# A nanobody against a bacterial head-tail adaptor protein

A phenylalanine on a helix of this bacterial head-tail adaptor protein offers an aromatic surface for a binder to lean on. An isoleucine lies a turn away, and acidic and basic side chains spread over the neighbouring strands and loops.

The target's sequence: MKSRFSRYNDGMLYVCEQRQQDTDFSAVKNARSMKDLNKILKLAYEERSKRDEDIQFAESIGRSLSMKVKTRSNEKVDSTKKITIGDKLYSIINIDHDRTAKEMYLYLEEERTIK

The starting binder, a nanobody of 120 residues: QVQLQESGGGLVQPGGSLRLSCAASGSISSNNLMGWYRQTPGNQRELVATITTLGFTKYADSLKGRFTISRENAENTVYLQMNSLKPEDTAIYYCKYLGLSERGPSKSYWGQGTQVTVSS

This is the structural model for those sequences.
Amino acid sequence: MKSRFSRYNDGMLYVCEQRQQDTDFSAVKNARSMKDLNKILKLAYEERSKRDEDIQFAESIGRSLSMKVKTRSNEKVDSTKKITIGDKLYSIINIDHDRTAKEMYLYLEEERTIK
Amino acid sequence: QVQLQESGGGLVQPGGSLRLSCAASGSISSNNLMGWYRQTPGNQRELVATITTLGFTKYADSLKGRFTISRENAENTVYLQMNSLKPEDTAIYYCKYLGLSERGPSKSYWGQGTQVTVSS
């Protein structure tokens, strides 16, 4: 097994809650900036290559796979959360947990750049 | 291996409703997509609706509003509620399963199909 420091070396991501079900004002706020996202968790990640079947999975639900990342597993991460990496916002379109290795793969669709 | 057991098809009058079920068993991946396609003689299978274990859905545009897909993850079962049925909905409805695995090959399976007939 490689050391902890040789894994998840591609950067840091934030897991964010989007303010859903708010008033009309809140919907407008969610479109504006990083400040409108509630960051609940920070994870180191490793980018993984997209396989043909990963792309097929996304296309079968009308989505586009922008990025696949591997992180340590965390139970707070589910499909209601968003991901930021740098100034990019991503939707989680699939999560694959490897419970033996205590890792998870996040399948990400880029939504937009946020400021 | 994954086996798909479809049920709920049959004969119904125009304007009626049916609920299809598809239960997946065997080596079920925790990440999967299940759904329904339909086929008439001489044509390719066409999308009806799909749903992932995370609840993401896709519907054929023409069917949205009349058909609703749902799933029960604990039993690996998906349902298709079909309302306001029309004669043009007559087809064989196939359940589809696509499982993703980072630790082995991803696999795709089709059910045997269940006939839906909308006729007076």

Numbering runs sequentially along each chain rather than following an antibody scheme, and every replacement is in the nanobody. All structures and binding outcomes here are computational estimates, and none has been measured. Each mutant is made from, and compared with, the best design so far.

## Contacts across the three binding loops

What does Asn31Tyr do in CDR1? Predicted affinity falls sharply. The binder's Asn31 rests against target Asn94 and Asp96 and hydrogen-bonds to the latter, whereas the tyrosine mutant cannot be placed reliably on the target. A bulky ring is probably a poor substitute for a compact amide so close to the strand.

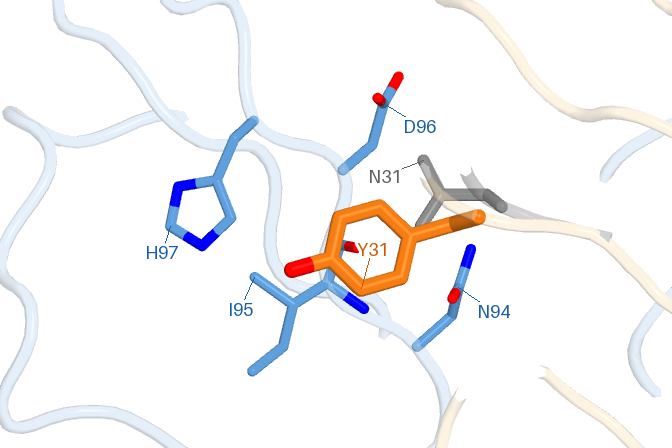
Asn31Tyr near target Asn94 and Asp96, with the old side chain gray, the new one orange and the target's residues blue. Dashes in these pictures mark polar contacts in a single prediction; the discussion ignores those that don't recur across predictions.

How does Ser106Trp fare in CDR3? Its predicted affinity is lower. Serine lies against target Glu53, and with tryptophan no trustworthy binding arrangement emerges. The large indole may crowd an acidic spot better suited to a small hydroxyl.

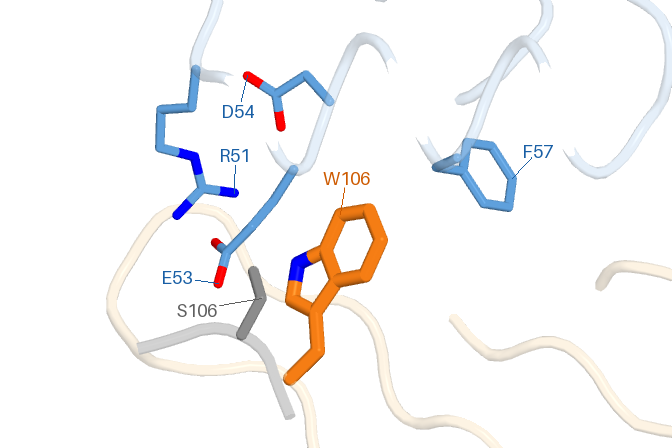
Ser106Trp beside target Arg51, Glu53 and Asp54.

What follows from Phe56Tyr in CDR2? Predicted affinity decreases. The binder's phenylalanine sits among target Ile61, Arg63, Ile92 and Ile93, a largely nonpolar setting. The mutant's position is uncertain, but the added hydroxyl may lack room or a partner among the isoleucines.

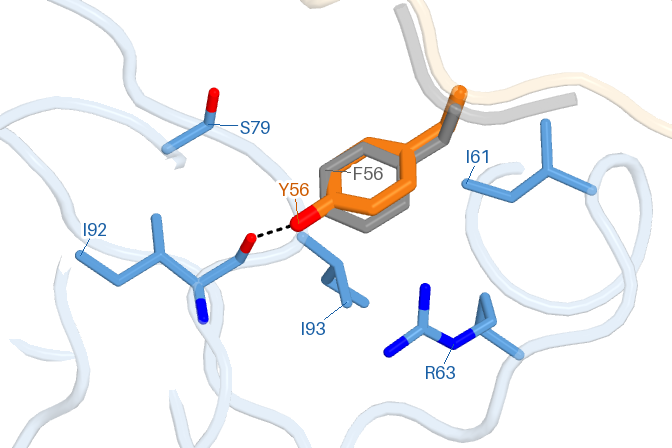
Phe56Tyr among target Ile61, Arg63, Ile92 and Ile93.

What is the effect of Leu100Arg in CDR3? Predicted affinity falls. Leucine nestles against target Glu53, Phe57 and Tyr107, while the arginine mutant yields no dependable model of the complex. Although acidic residues are nearby, compact nonpolar contact with the two rings seems to matter more than an opposite charge.

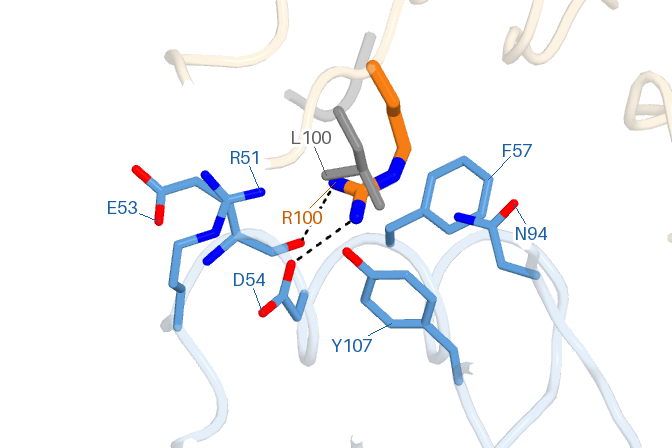
Leu100Arg near target Glu53, Asp54, Phe57 and Tyr107.

## The face of the helix and its end

Where does Lys58Ile in CDR2 lead? To a much lower predicted affinity. Lysine lies along target Ile61 and Gly62, where the helix ends. Isoleucine branches right beside the backbone, which may be awkward here, though the mutant docks too uncertainly to show it.

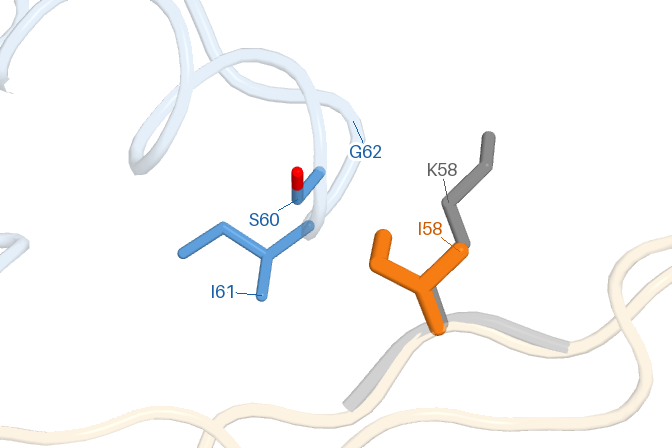
Lys58Ile laid onto the earlier design's pose, beside target Ser60, Ile61 and Gly62.

What happens with Leu33Val in CDR1? Predicted affinity rises sharply. Leucine touches target Phe57, Ser60 and Ile61. Valine keeps Phe57 and Ser60, and the binder's Thr50 now also settles against Ser60. The shorter side chain may let the nanobody sit more comfortably on the helix. Val33 is carried forward.

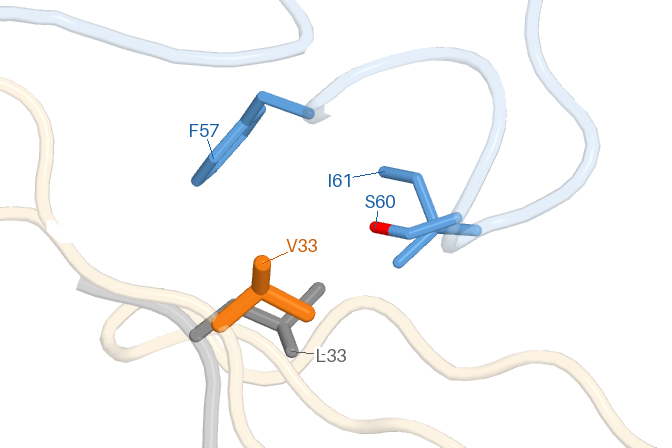
Leu33Val facing target Phe57, Ser60 and Ile61.

And Val33Ile, at the same position? Predicted affinity decreases greatly. Valine's fit against target Phe57 and Ser60 gives way to a complex that cannot be modelled with confidence. Leucine and isoleucine each have one more carbon than valine and both do worse, which suggests that space is tight. Valine stays.

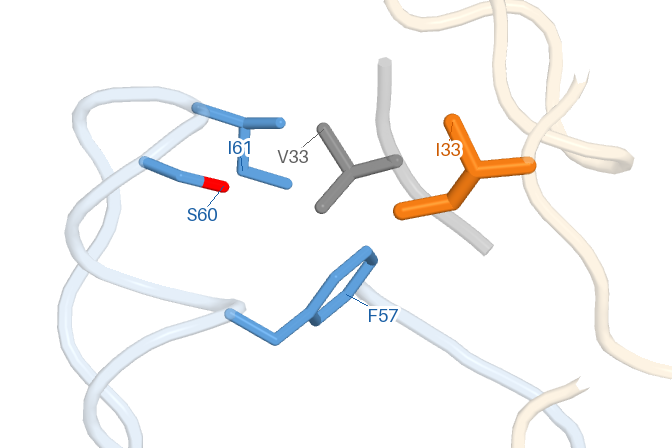
Val33Ile facing target Phe57, Ser60 and Ile61.

How does Lys58Leu in CDR2 compare? Predicted affinity is higher. Leucine keeps lysine's contacts with target Ile61 and Gly62, although the binder's Thr50 no longer presses on Ser60. An uncharged side chain plausibly suits this patch, but the isoleucine result implies that shape matters too: leucine branches one carbon farther from the backbone. Leu58 joins Val33 in the best design so far.

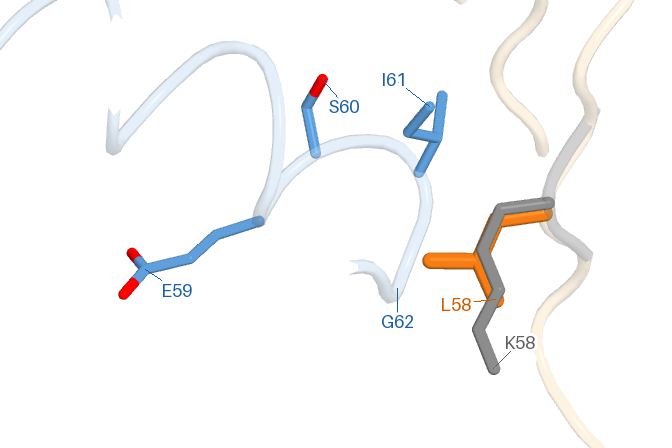
Lys58Leu beside target Ser60, Ile61 and Gly62.

## Aromatic and charged surfaces

What comes of Leu100Tyr in CDR3? Predicted affinity decreases. Tyrosine retains leucine's contacts with target Glu53, Phe57 and Tyr107 and adds hydrogen bonds to Arg51, Asp54 and Tyr107. The binder's Glu102 gains a backbone hydrogen bond to target Arg51. Meanwhile, its Asn31 loses its close fit against the strand and trades its bond to target Asp96 for bonds to Asn94 and the backbone of Ile95. The larger ring may disturb the surrounding fit by more than the new bonds repay.

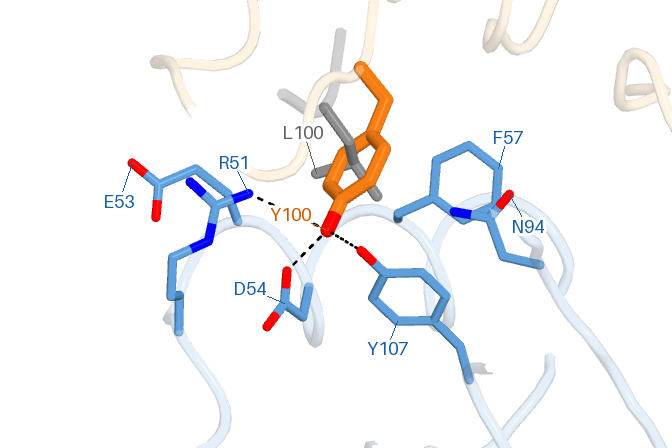
Leu100Tyr with target Arg51, Asp54, Phe57 and Tyr107.

What does Val33Leu + Phe56Tyr + Leu58Tyr + Gly104Arg do across the three loops? Predicted affinity is far lower. Beforehand, binder positions 33, 56 and 58 cover the target from Phe57 to Arg63, and Gly104 only grazes Arg51. Afterwards no reliable arrangement is found. Leucine at 33 and tyrosine at 56 were each less favourable in earlier comparisons, but the loss cannot be assigned to any one replacement.

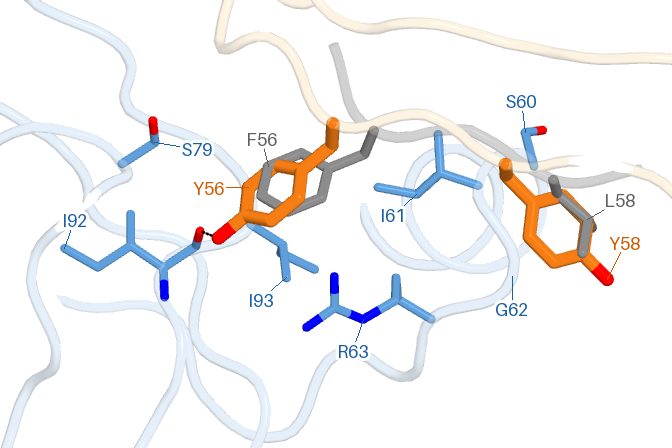
The Phe56Tyr and Leu58Tyr replacements near target Ile61, Gly62, Arg63 and Ile93.

How does Phe56Leu + Leu100Trp + Arg103Glu + Ser106Gly, in CDR2 and CDR3, turn out? Predicted affinity falls. Leu56 keeps target Ile61 and Ile93 but no longer reaches Arg63. Trp100 keeps Phe57 and Tyr107, exchanges Glu53 for Asp96 and hydrogen-bonds to Asp54. Glu103 gives up arginine's salt bridge to target Asp96 and its contact with Asp98, while Gly106 hardly meets Glu53. The binder gains backbone hydrogen bonds to target Arg51, but its Asn31 and Leu98 lose contacts. Reversing a charge beside two aspartates is a plausible cost, though this mutant does not isolate it.

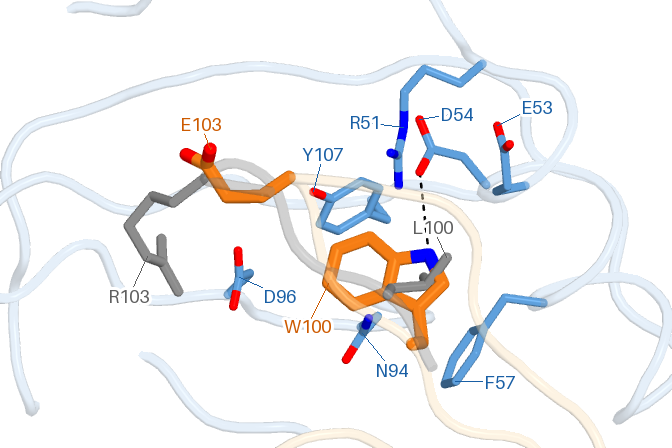
The Leu100Trp and Arg103Glu replacements near target Arg51, Asp54, Phe57 and Asp96.

What about Glu102Arg in CDR3? The result is a lower predicted affinity. Glutamate forms salt bridges with target Arg51 and Lys68 and hydrogen-bonds to Tyr107, despite lying near the like charges of Asp54 and Asp96. Arginine pairs with Asp96 and Asp98 instead, and the binder's Arg103 loses its own bridge to Asp96. The new arginine apparently competes with its neighbour while abandoning the target's basic pair.

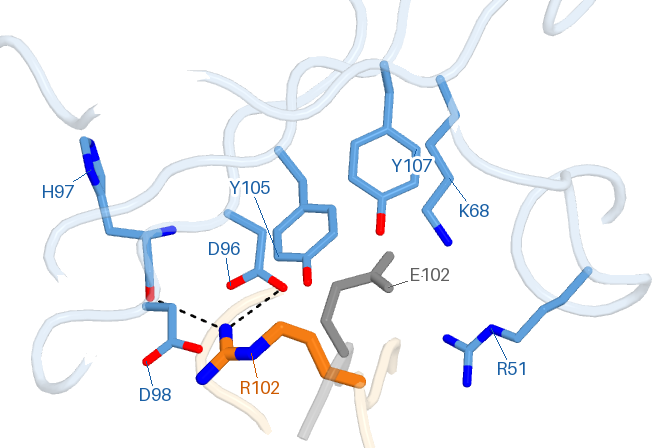
Glu102Arg among target Arg51, Lys68, Asp96 and Asp98.

## The rim and the helix beside it

What changes with Ser108Asn in CDR3? Predicted affinity increases. Serine has no lasting contact with the target, whereas asparagine hydrogen-bonds to target Gln56. The binder's Leu100 also comes to rest against Asp54. The longer amide probably reaches a partner that serine cannot, and Asn108 is kept.

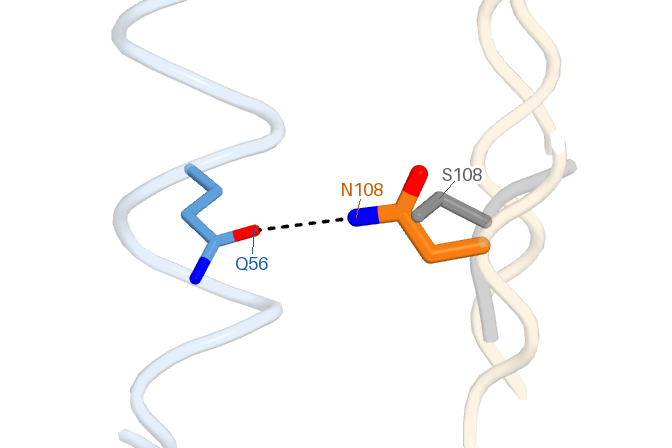
Ser108Asn next to target Gln56.

What does Ser29Leu do in CDR1? Predicted affinity is essentially unchanged. Neither side chain makes steady contact with the target, so the added nonpolar surface seems to have nothing to cover. Serine is retained.

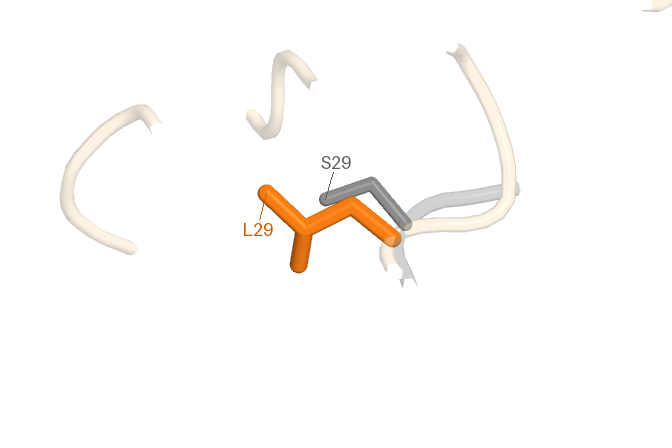
Ser29Leu, with no target residue close enough to be drawn.

How does Gly104Arg in CDR3 behave on its own? Predicted affinity decreases. Both glycine and arginine merely brush target Arg51. Elsewhere, the binder's Glu102 stops resting against target Asp96, while its Phe56 gains contact with Ile92. Losing glycine's flexibility may shift the loop, but the contacts offer no clear explanation.

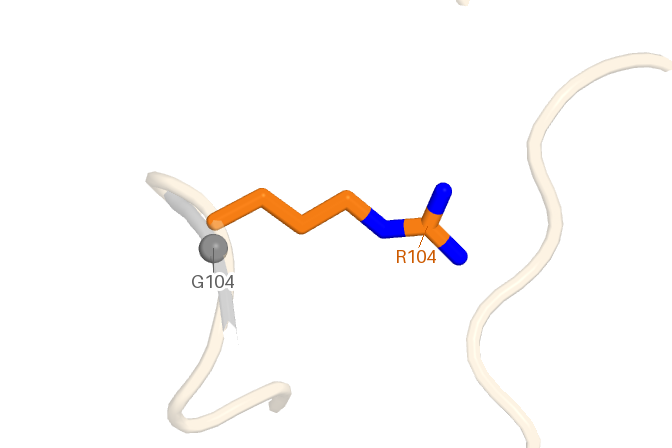
Gly104Arg, with no target residue close enough to be drawn.

What is the outcome of Ser106Val in CDR3? Predicted affinity is lower. Valine touches target Glu53 just as serine does, but the binder's Arg103 loses its salt bridge to Asp96. Like tryptophan, valine is bulkier than serine and lacks its hydroxyl, so a small polar residue appears to suit this spot.

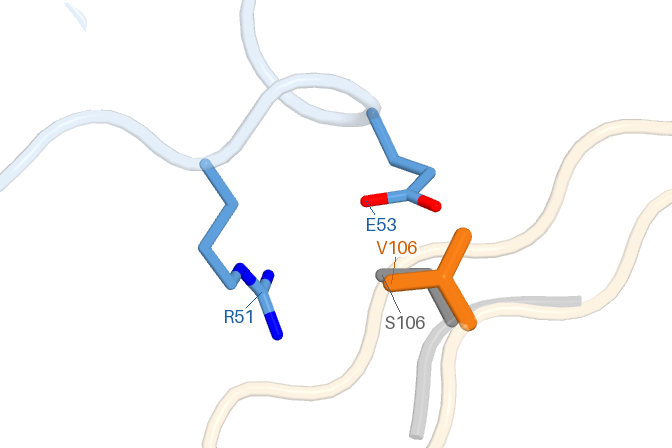
Ser106Val beside target Arg51 and Glu53.

What results from Thr52Ser + Leu98Phe + Gly104Arg + Lys107Gln, in CDR2 and CDR3? Predicted affinity rises. Ser52 keeps threonine's contact with target Ile61 but lets go of Phe57. Phe98 lies against target Gln56 and Phe57, as leucine did, and no longer touches Glu53. Arg104 only skims Arg51 and Glu53, and binder position 107 remains without a steady partner.

Around them, the binder's Val33 moves from target Ser60 to Ile61, its Leu54 takes over contact with Ser79 from Phe56, and its Asn31 exchanges contact with Asp96 for a hydrogen bond to the backbone of Ile95. Ring-to-ring contact between Phe98 and target Phe57 could help, but no single replacement can be credited, and Gly104Arg alone lowered predicted affinity. All four are carried forward.

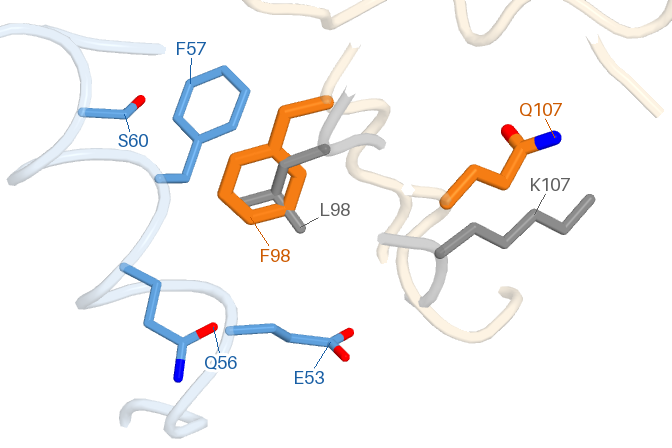
The Leu98Phe and Lys107Gln replacements near target Glu53, Gln56, Phe57 and Ser60.

## The whole interface

The best design overall carries Leu33Val + Thr52Ser + Lys58Leu + Leu98Phe + Gly104Arg + Lys107Gln + Ser108Asn. Its interface is modelled with confidence, and its predicted affinity is far higher than that of the starting nanobody.

Its sequence: QVQLQESGGGLVQPGGSLRLSCAASGSISSNNVMGWYRQTPGNQRELVATISTLGFTLYADSLKGRFTISRENAENTVYLQMNSLKPEDTAIYYCKYFGLSERRPSQNYWGQGTQVTVSS

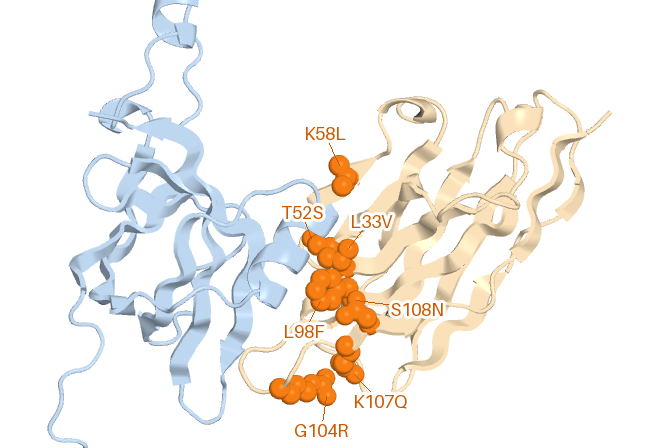
The whole final complex, with the target pale blue, the binder pale orange and the side chains that differ from the start shown as orange spheres.

The predictions favour closely fitted nonpolar side chains around target Phe57 and Ile61. In the binder, that means a small valine at 33, leucine at 58 and 100, and phenylalanine at 56, which also reaches target Ile92 and Ile93. Phe98 adds a ring beside target Phe57, though its benefit was never tested alone.

On the charged side, they favour glutamate at binder position 102, facing target Arg51 and Lys68, with Arg103 beside it facing Asp96 and Asp98. Compact polar residues suit the edges: Asn31 against the target's strand, and Ser106, which hydrogen-bonds to target Glu53 in the final model. Asn108 raises predicted affinity when introduced, although its bond to target Gln56 is not evident in that model.

The predictions argue against extra bulk at binder positions 31, 33 and 106, isoleucine at 58, tyrosine at 56, arginine or tyrosine at 100, and a reversed charge at 102. On this surface, additional hydrogen bonds or salt bridges do not by themselves raise predicted affinity, and the favoured side chains appear to be those that fit without disturbing their neighbours.